Target: Transporter substrate-binding domain-containing protein, from Pseudomonadota.

Target sequence: MRKRTFLGLLGVSAAAMAVSLPPAQAQAPCGTTALDEVKKRGVLRAGVRQDVPGFGSVDEKGRIVGFDVDIAVELARRLGVESELAPVTAATRIPLLQQGRIDLIAATITHYRERDKVIDFSVGYFWTGQKLMVKKDSSIKSLADMAGKRAGTTAGALALQNLAKAQPKAVGQTFEGYPEAFLAMQRGLVDAVVADVIILAGLRANSPKPDDYVIIGDSLGGGDYAIGVRENDSKWRDAINFALQDMWKDGNWDRIFDRWVGPTSALKLTKEEIGFKMEVWD

Starting minibinder: MRRKMEVEVFPFRRPGDPEERYGVLVTFRSEDGTPYTAFLETPRRAGAPLDPEIEAALRAYAEENREELYRRVLRGVEAWERARREAAAS

Predicted starting complex, target first:
């Protein structure tokens, strides 16, 4: 009969979630932390993006590169293990972590309450706000102008919820990734892209004509990018926090920033302009 | 959501990608006329001007994938409507 069995097929999109990922291991015995699992295995499986220029994207040699990738690789180095990069999307990153297919998320994931209910987070390692990007000749100058207009973003992105809250008369539309949302705007199929500011900056900087686009308006919301980890594993979260804080203190964070965001990168921003400062405990 | 599918075929280049490829955007309209799009990328390299025979083949390919594209659009609509409901419930 007309059962929701086919929705169950959609809910078992495990085949799609398994693409390009290493085989999942069984859950560890009770009382074991991901820290122990990772050290025993000798490999950190990090979920990273492929669709975010500057943070997680594919270079001309087919390698996954970016700010988040360098953070993940450095985390592995400090743990004394190899790194294995697992591609994730905004929609797949949390399920894959919960299923044990990855050990952490280093994938432009903003820490906020609803996510914290289902996974845990490290200290923030980058700040993000969320804004709109439009063509420079657009009549859209502010969030109020988005009433009746269309904004593209990616499925699973926080920006979709923040837009709905801030301008419910807009029409949010999701795409498989940010390049497709950006293309849709370039072709006039949506009026704006809504995303983390740093993602918008990366899309613009890597376009043929960056000056054709402007990032506008007040922040729609946001928070820190943080490393996502499974719930109820405080030893794992602590290990990640201490490694991140050590990177901040010993200059490695600054080197990663300079490479991907700083004045010599495609983005040409300064730490002062970003205004991020990691929370460090002594 | 209406079932009529509007198709556009065009050159497509991802930011930072040296390759220009064919892209296919399809549009379905809701009952109030609001357009919703889905993207169907192919690996086929594009030249300028676009080859009419390749364009016709890509339009046929979009038609072969109509049901998947329609469901993809519906998932996007559901995601947006869910986001609005969650925003209103707070």
């Amino acid at each position: 009969m007309r059962k929701r069995t086919f929705l169950g097929l959609l809910g078992v999109s495990a085949a799609a979630m398994a693409v390009s990922l290493p085989p999942a291991q069984a859950q560890a015995p009770c009382g074991t932390t991901a820290l122990d699992e990772v050290k025993k295995r000798g490999v950190l499986r990090a979920g990273v993006r492929q669709d975010v220029p500057g943070f997680g994207s594919v270079d001309e040699k087919g390698r996954i590169v970016g700010f988040d990738v360098d953070i993940a690789v450095e985390l592995a180095r400090r743990l004394g293990v190899e790194s294995e990069l697992a591609p994730v999307t905004a929609a797949t990153r949390i399920p894959l972590l919960q299923q044990g297919r990855i050990d952490l998320i280093a994938a432009t994931i903003t820490h906020y309450r609803e996510r914290d209910k289902v996974i845990d987070f490290s200290v923030g390692y980058f700040w993000t706000g969320q804004k709109l990007m439009v063509k420079k000749d657009s009549s859209i100058k502010s969030l109020a102008d988005m009433a009746g207009k269309r904004a593209g973003t990616t499925a699973g992105a926080l920006a979709l919820q923040n837009l709905a809250k801030a301008q419910p008369k807009a029409v949010g539309q999701t795409f498989e990734g940010y390049p497709e949302a950006f293309l849709a705007m370039q072709r006039g199929l949506v009026d704006a892209v809504v995303a983390d500011v740093i993602i918008l900056a990366g899309l613009r900087a890597n376009s043929p004509k960056p000056d054709d686009y402007v990032i506008i308006g007040d922040s729609l919301g946001g928070g820190d990018y943080a490393i996502g980890v499974r719930e109820n594993d405080s030893k794992w979260r602590d290990a990640i926090n201490f490694a991140l804080q050590d990177m901040w203190k010993d200059g490695n964070w600054d080197r990663i920033f300079d490479r991907w965001v700083g004045p010599t990168s495609a983005l040409k921003l300064t730490k002062e302009e970003i205004g991020f400062k990691m929370e460090v405990w002594d | 959501m209406r079932r009529k599918m509007e198709v556009e075929v065009f050159p497509f280049r991802r930011p930072g990608d040296p390759e220009e490829r064919y892209g296919v955007l399809v549009t379905f309209r809701s009952e109030d006329g609001t357009p919703y799009t889905a993207f169907l990328e192919t690996p086929r390299r594009a030249g300028a001007p676009l080859d009419p025979e390749i364009e016709a083949a890509l339009r046929a390919y979009a038609e072969e994938n109509r049901e998947e594209l329609y469901r993809r659009v519906l998932r996007g609509v559901e995601a947006w409507e869910r986001a609005r409901r969650e925003a209103a419930a707070s």

All structures and binding outcomes here were computed, and none was measured in an experiment.

With Gly16His in place, predicted binding stayed level. The binder's loop glycine had only grazed target Asn206, while histidine lay against target Val58 and Asp59. The added contact brought no evident benefit, and the starting design was retained.

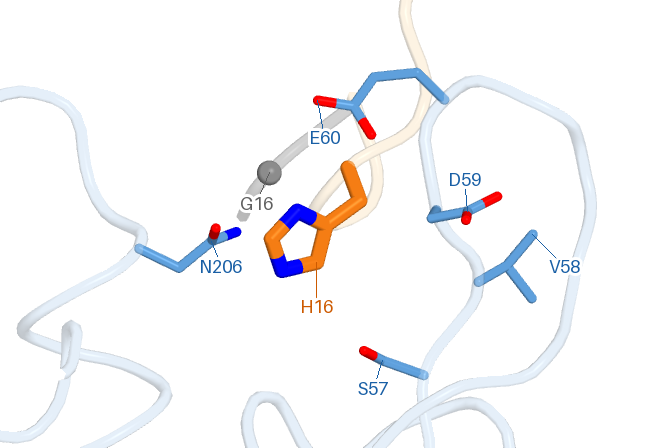
Gly16His, with the old side chain in gray, the new one in orange and target residues, including Val58, Asp59 and Asn206, in blue. In every panel, a dashed line is a polar contact in that particular model; the text counts only contacts that most of the models share.

Swapping in Pro15Asp/Pro35Glu gave a weaker predicted binder, which was set aside. Binder Pro15, in a loop, had rested on target Pro179 and Asn206, and Pro35, in the binder's third strand, on target Arg150. The mutant could not be placed reliably on the target, so its contacts were unknown, and neither replacement could be blamed alone.

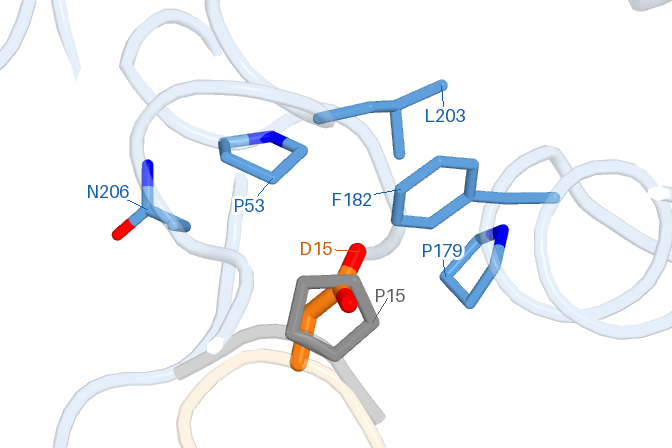
Pro15Asp laid onto the earlier design's pose, near target Pro53, Pro179 and Asn206.

For Pro35Gln/Arg72Lys, the computed verdict was an equivalent binder. Binder position 35 traded its packing on target Arg150 for a glancing contact with Arg101, and position 72, in the binder's helix, lost a faint contact with target Glu176. The mutant docked differently, so the tie said little about whether glutamine suited the original site. Neither replacement was kept.

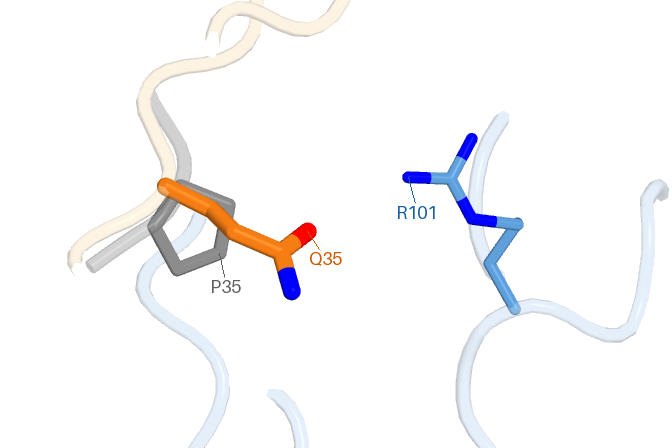
Pro35Gln beside target Arg101, with the old binder laid onto the new pose.

When Leu25Phe was introduced, predicted binding improved greatly. Leucine, on the binder's second strand, had scarcely reached target Arg187 and Leu189, whereas phenylalanine packed against both, along with Leu183 and Ala184. The larger side chain probably covered a mostly nonpolar patch that leucine had left open. Binder Thr37 also gained a backbone hydrogen bond to target Gln173, and binder Glu41 no longer sat near the like charge of target Glu180. This became the best design so far.

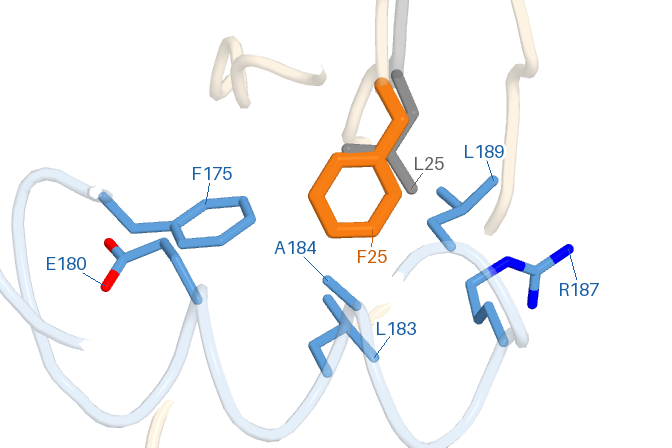
Leu25Phe among target Leu183, Ala184, Arg187 and Leu189.

With Phe10Val added, predicted binding rose, and the replacement was carried forward. On the binder's first strand, valine kept phenylalanine's contact with target Arg187 but gave up Leu183. Binder Phe12 and Pro15 gained contacts with target Pro179 and Pro53, respectively, while binder Phe25 lost target Arg187 and binder Arg72 lost target Glu176. A smaller residue well suited to strands may have let its neighbors settle more favorably.

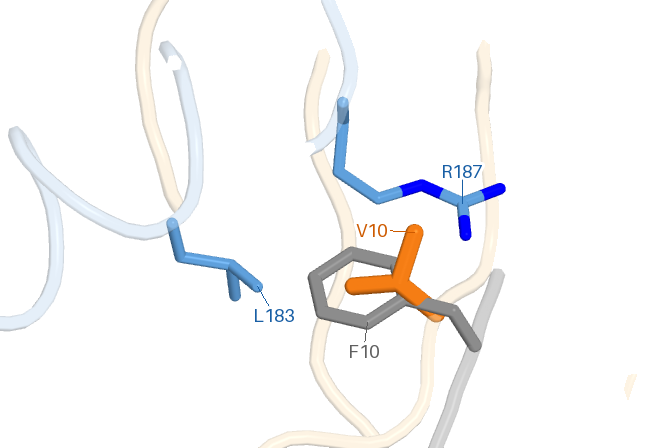
Phe10Val beside target Leu183 and Arg187.

Swapping in Phe25Met left predicted binding much like that of the best design so far. Methionine covered the same target residues, Leu183, Ala184 and Leu189, while binder Thr37 picked up target Phe175 and binder Arg72 regained target Glu176. A long, flexible nonpolar chain apparently supplied the reach that leucine lacked. Phe25 stayed.

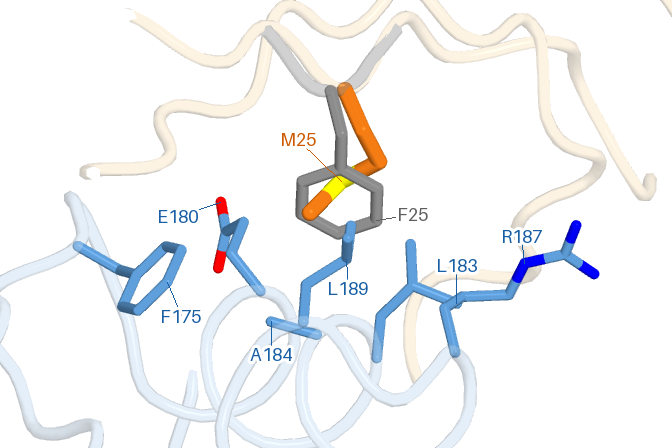
Phe25Met among target Phe175, Leu183, Ala184 and Leu189.

The Glu8Met mutant was predicted to be an equivalent binder and was not kept. Glutamate, on the binder's first strand, had formed a salt bridge with target Arg187; methionine instead lay against target Arg187 and Leu189. Binder Phe25 gained target Phe175, and binder Pro15 lost target Pro53. The new packing may have roughly repaid the lost charge pair.

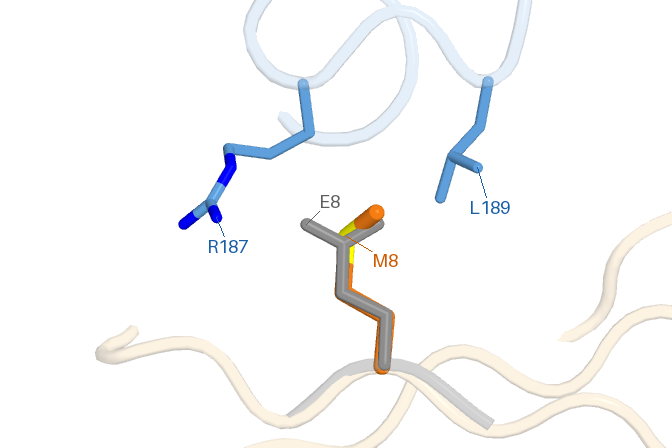
Glu8Met next to target Arg187 and Leu189.

When Asp17Ser/Arg84Leu was introduced, modelled binding improved, and both replacements were carried forward. Binder loop position 17 made no lasting target contact before or after. In the binder's helix, Arg84 had donated a hydrogen bond to the backbone of target Pro168, whereas leucine nestled against target Ala164 and Pro168. That nonpolar match was a plausible source of the gain, but neither replacement was tested alone.

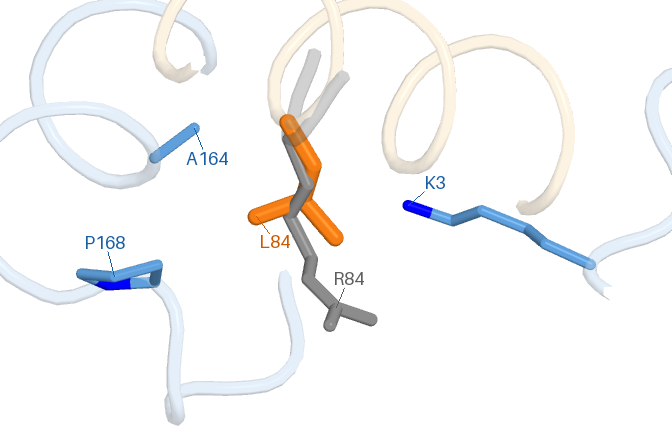
Arg84Leu with target Lys3, Ala164 and Pro168.

With Trp80Leu in place, predicted binding fell sharply. The tryptophan in the binder's helix had spread across target Leu160, Leu163, Ala164, Ala170, Val171 and Gly172. Leucine held no stable contact, and the binder docked differently. This hydrophobic surface seemed to need the breadth of the indole ring, and Trp80 was retained.

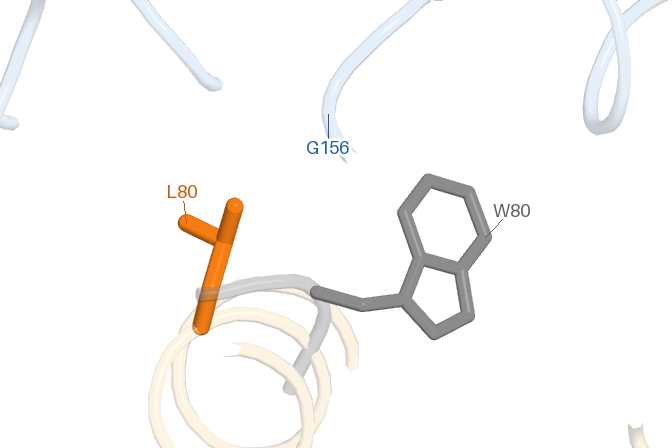
Trp80Leu near target Gly156, with the old binder laid onto the new pose.

Swapping in Glu81Lys left predicted binding about the same. Although next to Trp80 in the binder's helix, neither side chain engaged the target consistently, which probably explained why the charge reversal was tolerated. It was not adopted.

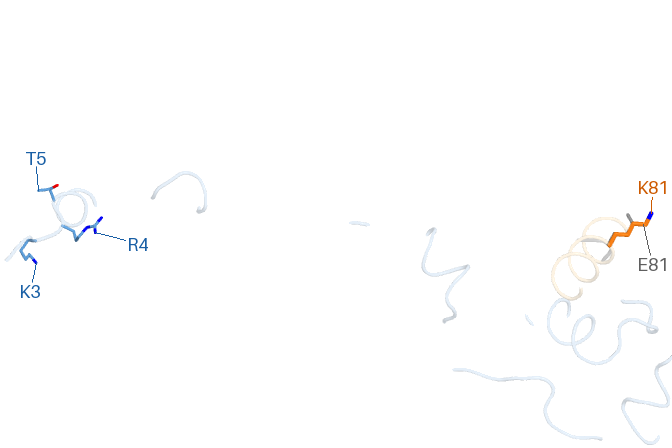
Glu81Lys with target Lys3, Arg4 and Thr5.

For Pro35Gly, the computed verdict was a severely impaired binder, so proline stayed. It had packed against target Arg150 and made a backbone hydrogen bond to target Gln173. Glycine instead bonded backbone to backbone with target Gly172 and Thr174, and the binder shifted. Binder Glu8 lost its salt bridge to target Arg187, and binder Phe12 left target Pro179 and Glu180. New contacts, including binder Phe25 with target Glu180, did not compensate. Glycine's flexibility may have let the strand slip into a poorer pairing.

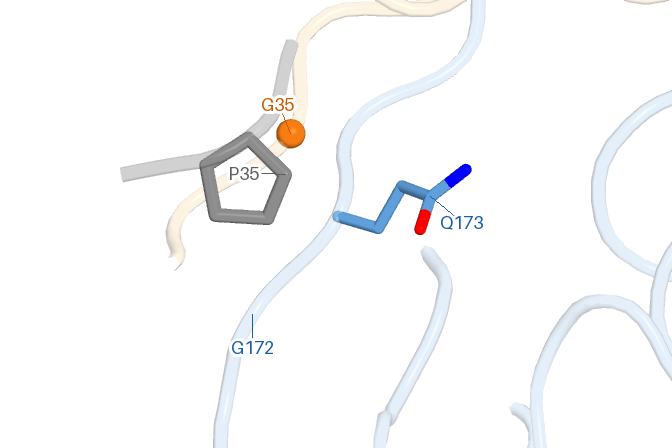
Pro35Gly beside target Gly172 and Gln173, with the old binder laid onto the new pose.

When Thr37Asn was introduced into the best design so far, predicted binding held steady. This position on the binder's third strand kept its backbone hydrogen bond to target Gln173. In place of threonine's packing on target Leu189, asparagine touched target Phe175 and added hydrogen bonds to Gln173 and the Leu189 backbone. Those bonds may only have offset the cost of stripping water from the amide. Thr37 was kept.

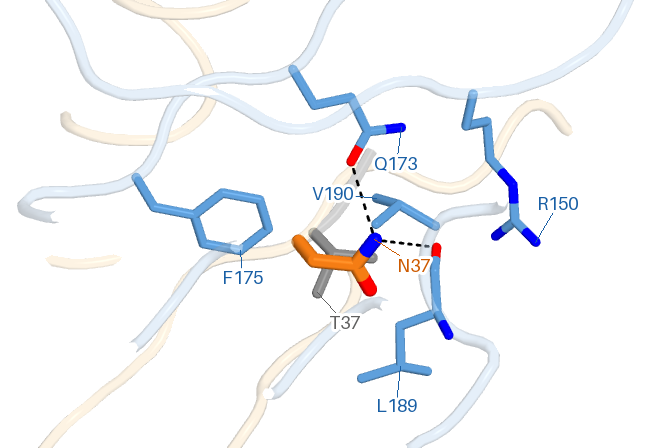
Thr37Asn among target Gln173, Phe175 and Leu189.

With Thr37Ile/Trp80Val in place, predicted binding dropped steeply, and the mutant was discarded. Binder Ile37 met target Phe175 but lacked threonine's contacts with Gln173 and Leu189, while binder Val80 merely brushed target Leu160, Gly172 and Thr174. The binder shifted, and its Tyr36 left target Val171 and Gln173. The loss echoed Trp80Leu, although isoleucine's share could not be separated out.

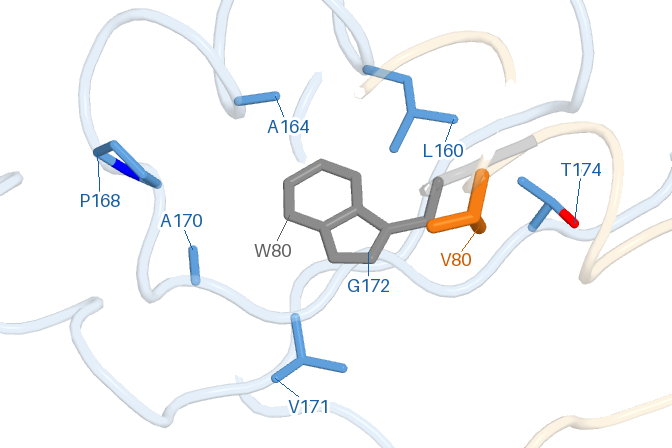
Trp80Val facing target Leu160, Ala164, Gly172 and Thr174.

Swapping in Arg85Phe produced a much weaker predicted binder, which was not kept. Neither residue at this position in the binder's helix had a persistent target contact. Binder Glu41 again approached target Glu180, a possible repulsion, but the contacts did not explain so large a loss.

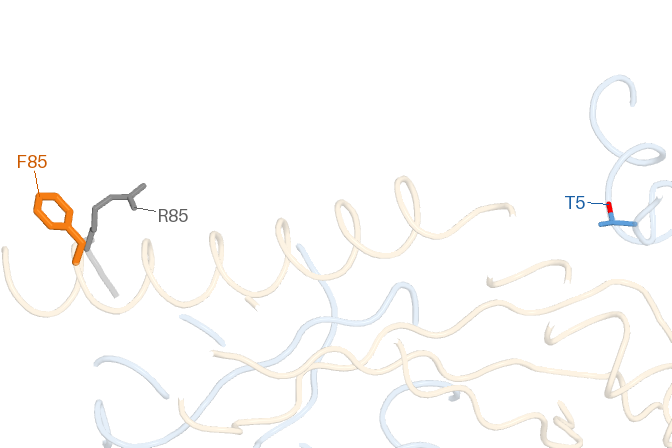
Arg85Phe with target Thr5.

The best design overall carried Phe10Val/Asp17Ser/Leu25Phe/Arg84Leu. It was predicted to bind far better than the starting design, with a confidently modelled interface.

Final sequence: MRRKMEVEVVPFRRPGSPEERYGVFVTFRSEDGTPYTAFLETPRRAGAPLDPEIEAALRAYAEENREELYRRVLRGVEAWERALREAAAS

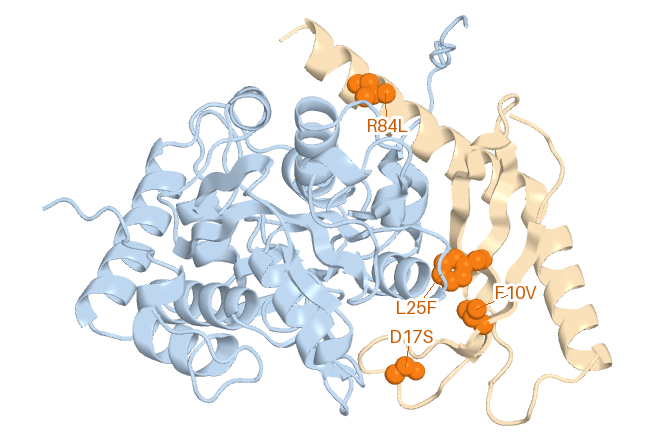
The whole final complex, with the target in pale blue, the binder in pale orange and the side chains that differ from the start as orange spheres.

The predictions favored a binder that covered two largely nonpolar target patches. The one around Leu160, Ala164 and Val171 called for the broad ring of binder Trp80, with Leu84, adopted together with Ser17, alongside. The one around target Leu183, Ala184 and Leu189 called for a far-reaching hydrophobic residue at binder position 25, phenylalanine or methionine, with valine preferred to phenylalanine at position 10.

Binder Pro35 and Thr37 held the third strand to target Gln173 through backbone hydrogen bonds, and asparagine served equally at 37. Binder Phe12 and Phe39 added aromatic packing on target Glu180 and Leu183. Binder Glu8, Arg14 and Arg72 formed salt bridges with target Arg187, Glu180 and Glu176, respectively, though methionine could stand in at position 8.

The predictions argued against smaller aliphatic residues at binder position 80, glycine at 35, acidic residues at 15 and 35 together, and phenylalanine at 85, even though that position had no regular contact with the target.